Nanobody mutations against a SUKH-4 immunity protein

Target, the SUKH-4 immunity protein from Paenibacillus: MISPREFRKKWDSEKNGKLINYSAEHLEKLPLSKEDRLFLSEAGLPASAPPYLEFKTVKNLYDQKNNNCKVKEEYLPIGTTGGGDYVYINTYNRNIIYLDNGNQNKEVFINSTINQLAECILLFSNMIDKAIDTNGEDAYLDNDIPLELITWITNEIKRADPKSLEEGAFWHTELKELINE

Starting nanobody, numbered sequentially along the chain: QVQLVESGGGLVQAGGSLRLSCAASGRTSRLYAIGWFRQAPGKEREIVGAITNGFGDTYYADSVRGRVTISRDYAQNTVYLQMNSLKPEDTAVYYCAAAARYVEGGVSRESDARYWGQGTQVTVSS

Predicted complex (target, then binder):
């Protein structure tokens, strides 16, 4: 499991954008585990990351969300998918999920913890870099990903969080898209 | 493999309004942001504004501040540019463009975009 320090060290802010600065003071007021607070305060999350995830501070998301919908008390919003569905930490079990608004707000599993989410994001970003090195600047946009590299990222995500590759989970769907034309 | 198609351009009198549409098709889920640029005769192409894919955060150039609104329809994969209080200096070809990588502030420069529409002419008469 990647540490906050290791994630921050490996995240290339010049290429991939900066990490969100989470205030330790604000985090103390939230129903988060010690491990989740530590990750957010010492590393943070990227403002945007492939595949099309966006994150904001919890305070900003709570202010925006308060006007739009009711969700379970355990769901703490942290971001969105590229389709505009909100991403949450489930504070009862630490799982990272999104609610699929187009499918009756069905819960979709992303990762077991925020550490594993960050690691999978980093691995996916590294896969894109390798694809660009092999097939050019538009490799990811054109879905021109070598099969060997698809195998590599699949194995790495399985090692980092095997539950994230179960049928219907976010990373399973995203990796399946790499194979589609 | 993303196509962007603009529509809604035309002739409008000064002070009037116009709404442009940008229909996106293809692998649109791999875009970070969609933006609008314009190029007046004899001038360089310039940003008008942009909207991000996830949160729908918007950015507007100072030259159009308070006169334009960018919105999107996720179901139709369409981004709109609503322009109000149009002036003759708004006469230009308007282009829809899409960014495929994170750029702080969205799509703010020509080099931030990977895909471009063919453009739609907007002419504002006196």
């Amino acid at each position: 499991m990647i540490s906050p320090r290791e994630f921050r060290k490996k995240w290339d802010s010049e290429k991939n954008g900066k990490l969100i600065n989470y205030s330790a003071e604000h985090l103390e007021k939230l129903p988060l585990s010690k491990e989740d607070r530590l990750f957010l305060s010492e590393a943070g999350l990227p403002a945007s990351a492939p595949p099309y995830l966006e994150f904001k501070t919890v305070k900003n998301l709570y202010d925006q969300k308060n006007n739009n919908c009711k969700v379970k008390e355990e769901y703490l919003p942290i971001g969105t998918t590229g389709g505009g569905d909100y991403v949450y930490i489930n504070t009862y079990n630490r799982n990272i999920i999104y609610l699929d608004n187009g499918n009756q707000n069905k819960e979709v599993f992303i990762n077991s913890t925020i550490n594993q989410l960050a690691e999978c994001i980093l691995l996916f970003s590294n896969m894109i870099d390798k694809a660009i090195d092999t097939n050019g600047e538009d490799a990811y946009l054109d879905n021109d990903i070598p099969l060997e590299l698809i195998t590599w990222i699949t194995n790495e995500i399985k090692r980092a969080d095997p539950k994230s590759l179960e049928e219907g989970a976010f990373w399973h769907t995203e990796l399946k898209e790499l194979i589609n034309e | 493999q993303v196509q962007l198609v603009e529509s809604g351009g035309g002739l409008v009198q000064a002070g009037g309004s116009l709404r442009l549409s940008c229909a996106a098709s293809g692998r649109t889920s791999r875009l970070y942001a969609i933006g609008w640029f314009r190029q007046a005769p004899g001038k360089e192409r310039e940003i008008v504004g942009a909207i991000t894919n996830g949160f729908g955060d918007t950015y507007y150039a100072d030259s159009v501040r308070g006169r334009v609104t960018i919105s999107r329809d996720y179901a139709q994969n369409t981004v709109y540019l609503q322009m109000n209080s149009l002036k003759p200096e708004d006469t230009a070809v308007y282009y829809c463009a899409a960014a495929a990588r994170y750029v702080e502030g969205g799509v703010s420069r020509e080099s931030d975009a990977r895909y471009w529409g063919q453009g739609t002419q907007v002419t504002v008469s006196s």

Every structure and effect described here comes from computer prediction, and none has been measured.

Q: Is the interaction with the target likely to be reinforced by R101K?

A: Yes, likely reinforced, and this mutant becomes the incumbent. In the binder's CDR3, R101 only grazes target I132, whereas K101 forms a salt bridge with target E137, a pairing that binder R114 gives up. Lysine may place its charge better for this acidic patch.

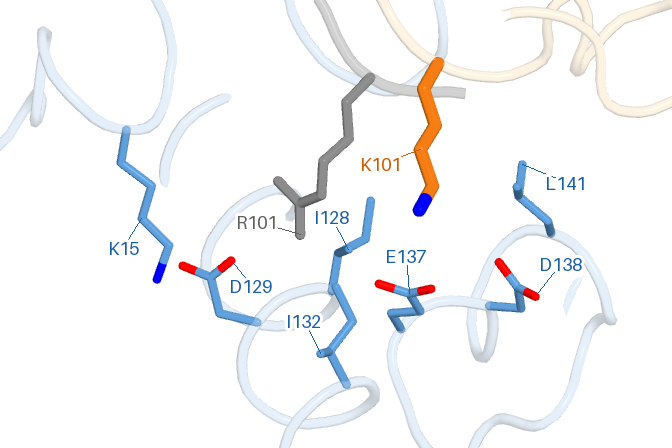
R101K near target I132 and E137, with the old side chain gray, the new one orange and target residues blue. Only one of the repeated predictions is pictured each time, with dashes for its possible hydrogen bonds; the text counts only contacts that most of the models share.

Q: Imagine a mutant differing from the incumbent only by R27L/Y32K/G54K. How would its affinity compare?

A: Predicted affinity is far lower, and no reliable pose emerges. The mutations remove CDR1 arginine contacts with target N143 and E181, replace a tyrosine resting on target E54, and put a long chain at a CDR2 glycine. Any of these could be responsible.

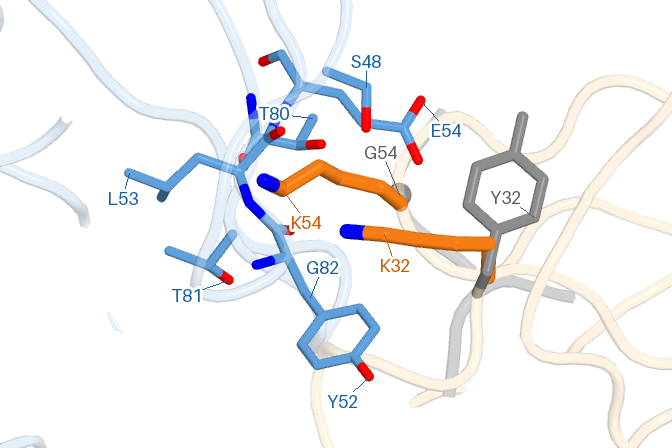
G54K and Y32K, laid onto the earlier pose, near target Y52, E54 and T80.

Q: Could you say whether Y32M/R114L/Y115K is favourable for binding?

A: Yes, it is predicted to be highly favourable, and all three mutations are kept. The pose shifts, and binder M32 lies against target S48, A49, Y52 and E54, where tyrosine packed only against E54. In CDR3, L114 loses arginine's salt bridge to target D142, but K115 pairs with both D138 and D142, where tyrosine had no steady contact. Moving the positive charge plausibly helps, though no mutation is isolated.

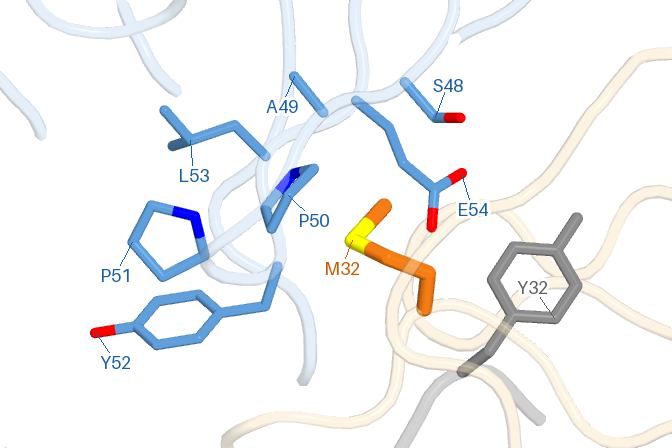
Y32M beside target S48, A49, Y52 and E54.

Q: Up, down or flat: binding after S29W/A33L/G54S/S108L?

A: Up, by prediction, giving a new incumbent. In CDR1, W29 rests against target Y52, which serine only brushed. Binder S54 adds hydrogen bonds to target E54 and the backbone of T81 and G84. Neither new leucine makes steady target contact, and the credit cannot be divided.

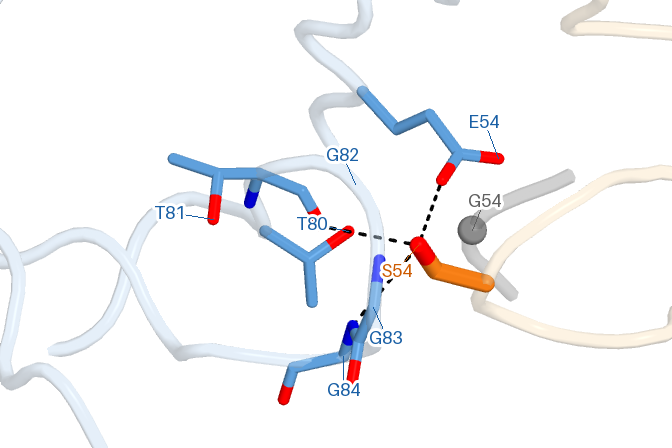
G54S beside target E54, T81 and G84.

Q: True or false: the S54G mutant and the incumbent bind about equally?

A: True, as modelled, and the incumbent stays. Glycine loses serine's extra hydrogen bonds but keeps the backbone bond to target E54 and adds one to G82. The hydroxyl appears dispensable.

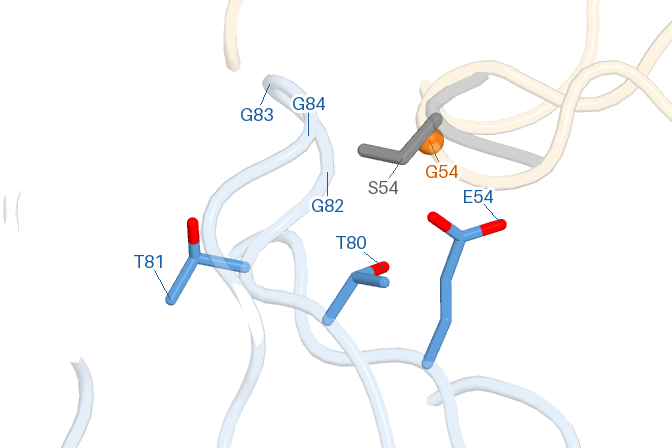
S54G beside target E54 and G82.

Q: Is Y102N likely to strengthen the interaction?

A: No, it is likely undermined. The CDR3 tyrosine lies against target A47, S48 and E54, hydrogen bonding with the last two. The smaller asparagine only skims target N16, G17 and S48, so lost contact may explain the drop in this background.

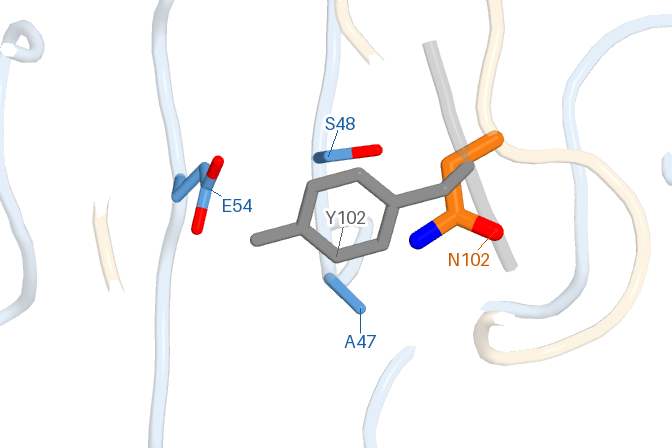
Y102N near target A47, S48 and E54.

Q: Suppose the incumbent acquires R27W/S54R/Y102W. How would affinity compare?

A: It is predicted to be far lower, with no trustworthy pose. Binder R27 had hydrogen bonded to the backbone of target N180 and E181, while S54 and Y102 both bonded to target E54. Larger side chains may crowd these sites, but their effects cannot be separated.

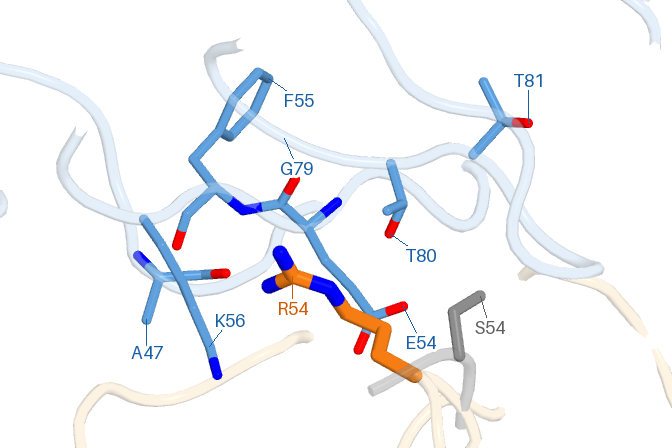
S54R, laid onto the earlier pose, near target E54, T80 and T81.

Q: Would W29S/Y102L/K115Y be a favourable change?

A: No, it is predicted to be very unfavourable, and the pose becomes uncertain. The binder gives up the rings resting on target Y52 and S48, along with the charge that paired with target D138 and D142.

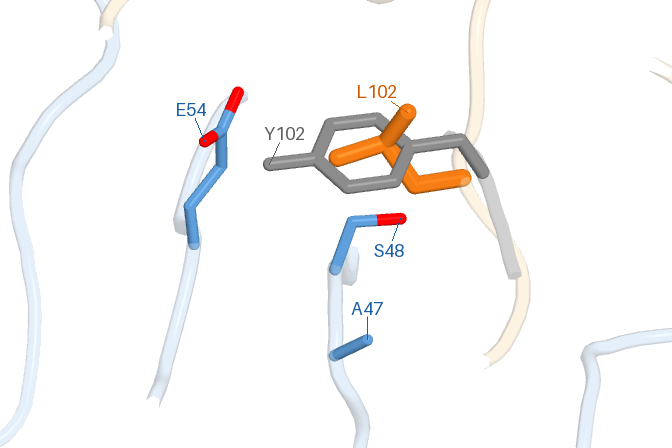
Y102L near target A47, S48 and E54.

Q: Does binding go up, down or stay flat after M32Y/S54G/A99T?

A: Flat, by prediction, so the incumbent stands. Binder Y32 leans on target S48 instead of Y52 and E54, and G54 keeps its backbone bond to target E54. CDR3 position 99 has no steady target contact either way. Methionine at 32 seems not to be essential.

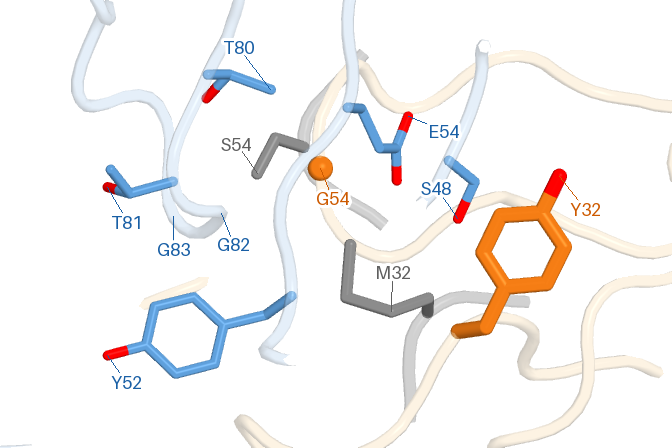
S54G and M32Y near target S48, Y52 and E54.

Q: Claim: the L114Y mutant and the incumbent bind about equally. True or false?

A: False; the mutant is predicted to bind far worse. Binder L114 packs against target L141, while tyrosine only grazes E137, D138 and L141. A broad, rigid ring may fit poorly here, though the small change in contacts hardly explains so large a drop.

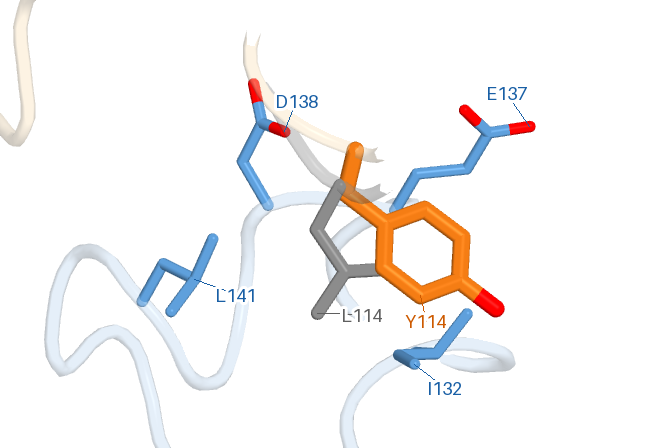
L114Y near target E137, D138 and L141.

Q: Is the interaction likely to be reinforced by L31G/Y102F/V103A?

A: No, it is likely much weakened, with no dependable pose. Each mutation trims something: CDR1 L31 had rested on target L141, binder V103 on target G17, and binder Y102 loses its hydroxyl near target E54. The losses may add up.

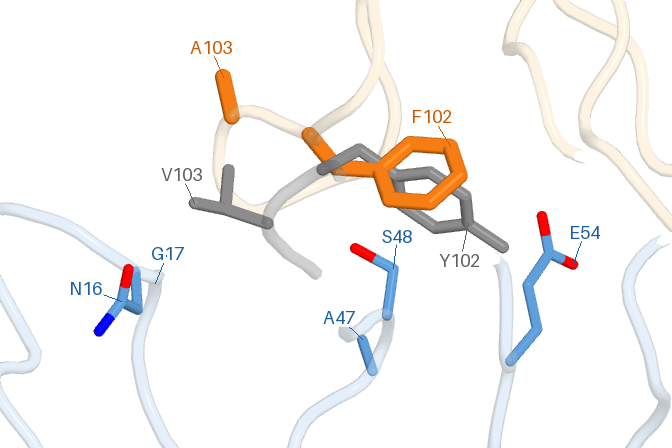
Y102F and V103A near target G17, S48 and E54.

Q: Picture the incumbent with W29S/N53S/S54G. How would its affinity compare?

A: Predicted affinity is comparable, and the incumbent remains. Binder S29 loses most contact with target Y52, while S53 in CDR2 gains a hydrogen bond to the backbone of target G82. Either these changes offset each other or the tryptophan contributes little.

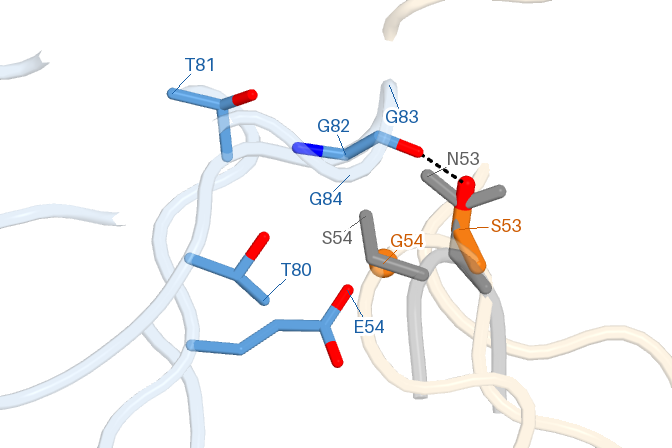
S54G and N53S beside target E54 and G82.

Q: Could you say whether R30Y/V103P/K115Y favours binding?

A: No, the prediction is strongly unfavourable, and no convincing pose is found. CDR1 R30 had hydrogen bonded to target N143 and the Y140 backbone, and K115 had paired with target D138 and D142. Losing both positive charges on this acidic surface is a plausible cause, although proline could also distort CDR3.

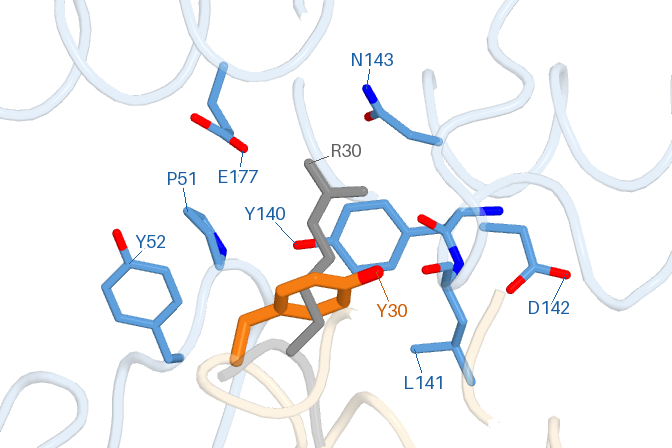
R30Y, laid onto the earlier pose, near target Y140, L141 and N143.

Q: Up, down or flat: binding after R30E/N53D/Y102D?

A: Sharply down, by prediction, without a reliable pose. Binder position 30 reverses its charge near target E177, and two aspartates arrive at sites near target E54. Repulsion is a reasonable inference, alongside the lost arginine and tyrosine contacts.

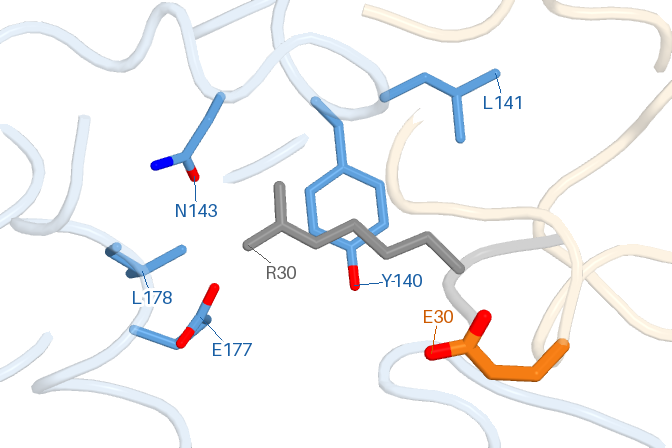
R30E, laid onto the earlier pose, near target Y140, N143 and E177.

Q: True or false: the N53Q/S54G/Y102N mutant and the incumbent bind about equally?

A: False; the mutant is predicted to bind better and becomes the incumbent. Binder Q53 and F55 gain backbone hydrogen bonds to target E54, and G54 keeps its own, while N102 again makes only glancing contact. Separately, S54G was neutral and Y102N harmful, so the gain may come from Q53 or from the combination settling CDR2 against the target.

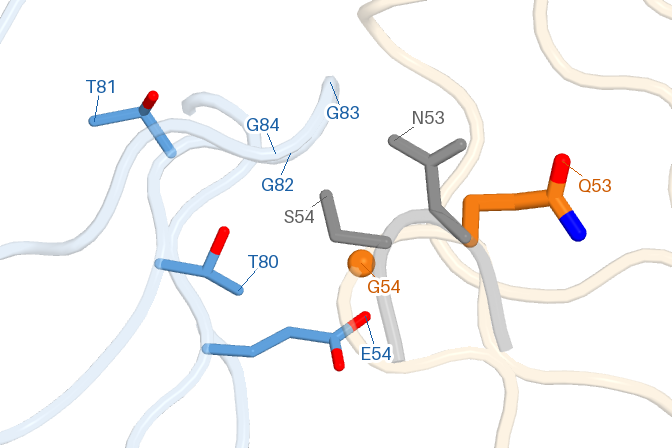
S54G and N53Q beside target E54, T81 and G82.

Q: Is G54L likely to reinforce the interaction?

A: No, it likely undermines it severely. Leucine keeps the backbone bond to target E54 and adds packing against target Y52, L53, E54, T80 and T81, yet binder R30, M32 and A100 each lose a contact. Since glycine and serine both suit this site, extra bulk may be pushing the binder out of its best fit.

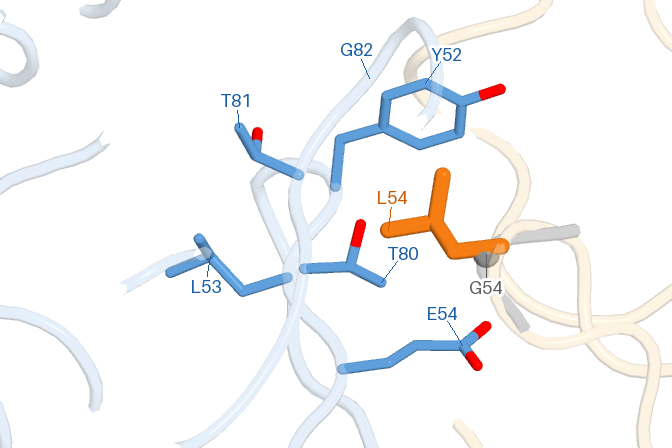
G54L among target Y52, L53, E54, T80 and T81.

Q: Imagine the incumbent changed only by G54K/F55H/K115D. How would affinity compare?

A: It is predicted to be far lower, and the pose is unresolved. Binder position 54 grows, and a more polar ring replaces the CDR2 phenylalanine that nestled against target F55, K56, L61, G79 and T80. Binder D115 would also face target D138 and D142 with like charge. Each change could contribute.

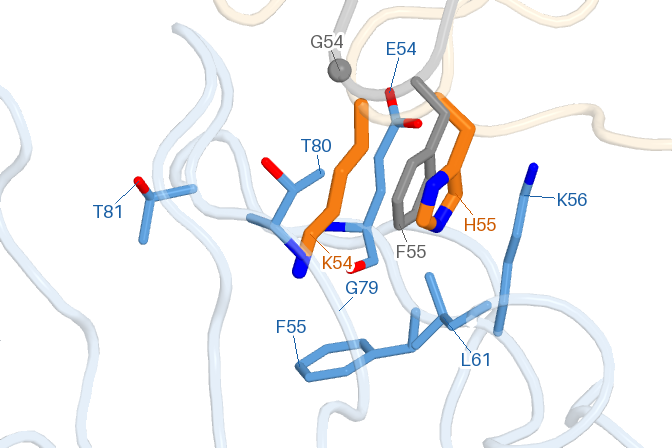
F55H and G54K, laid onto the earlier pose, near target E54, F55 and L61.

The best design is the incumbent established by N53Q/S54G/Y102N. It carries S29W/Y32M/A33L/N53Q/R101K/Y102N/S108L/R114L/Y115K relative to the start and is predicted to bind far better, with a confidently modelled interface.

Final sequence: QVQLVESGGGLVQAGGSLRLSCAASGRTWRLMLIGWFRQAPGKEREIVGAITQGFGDTYYADSVRGRVTISRDYAQNTVYLQMNSLKPEDTAVYYCAAAAKNVEGGVLRESDALKWGQGTQVTVSS

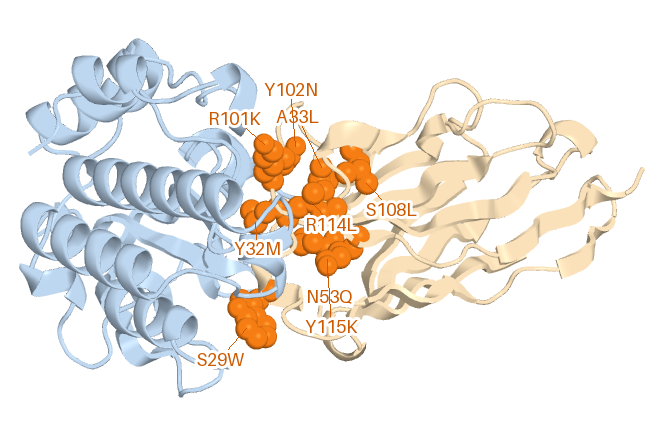
The final complex, with the target pale blue, the binder pale orange and side chains that differ from the start as orange spheres.

For this target, the predictions favor a CDR2 whose backbone at positions 53 to 55 hydrogen bonds to target E54. That goes with glycine or serine at binder position 54, a phenylalanine at 55 against target F55 and L61, and binder D57 paired with target K56.

Around the target's acidic stretch, they favor lysine at binder position 115 for D138 and D142, lysine over arginine at 101, and leucine at 114 beside target L141, which binder L31 and A100 also contact. Binder R27 and R30 anchor CDR1 near target N143, though neither is tested alone. Binder positions 29 and 32 appear more tolerant, and the value of tyrosine at 102 depends on the accompanying mutations.

The clearest things to avoid are bulk at binder position 54 and tyrosine at 114. Combinations that remove the positive charges at 27, 30 or 115, or add acidic side chains facing the target, are also predicted to bind poorly.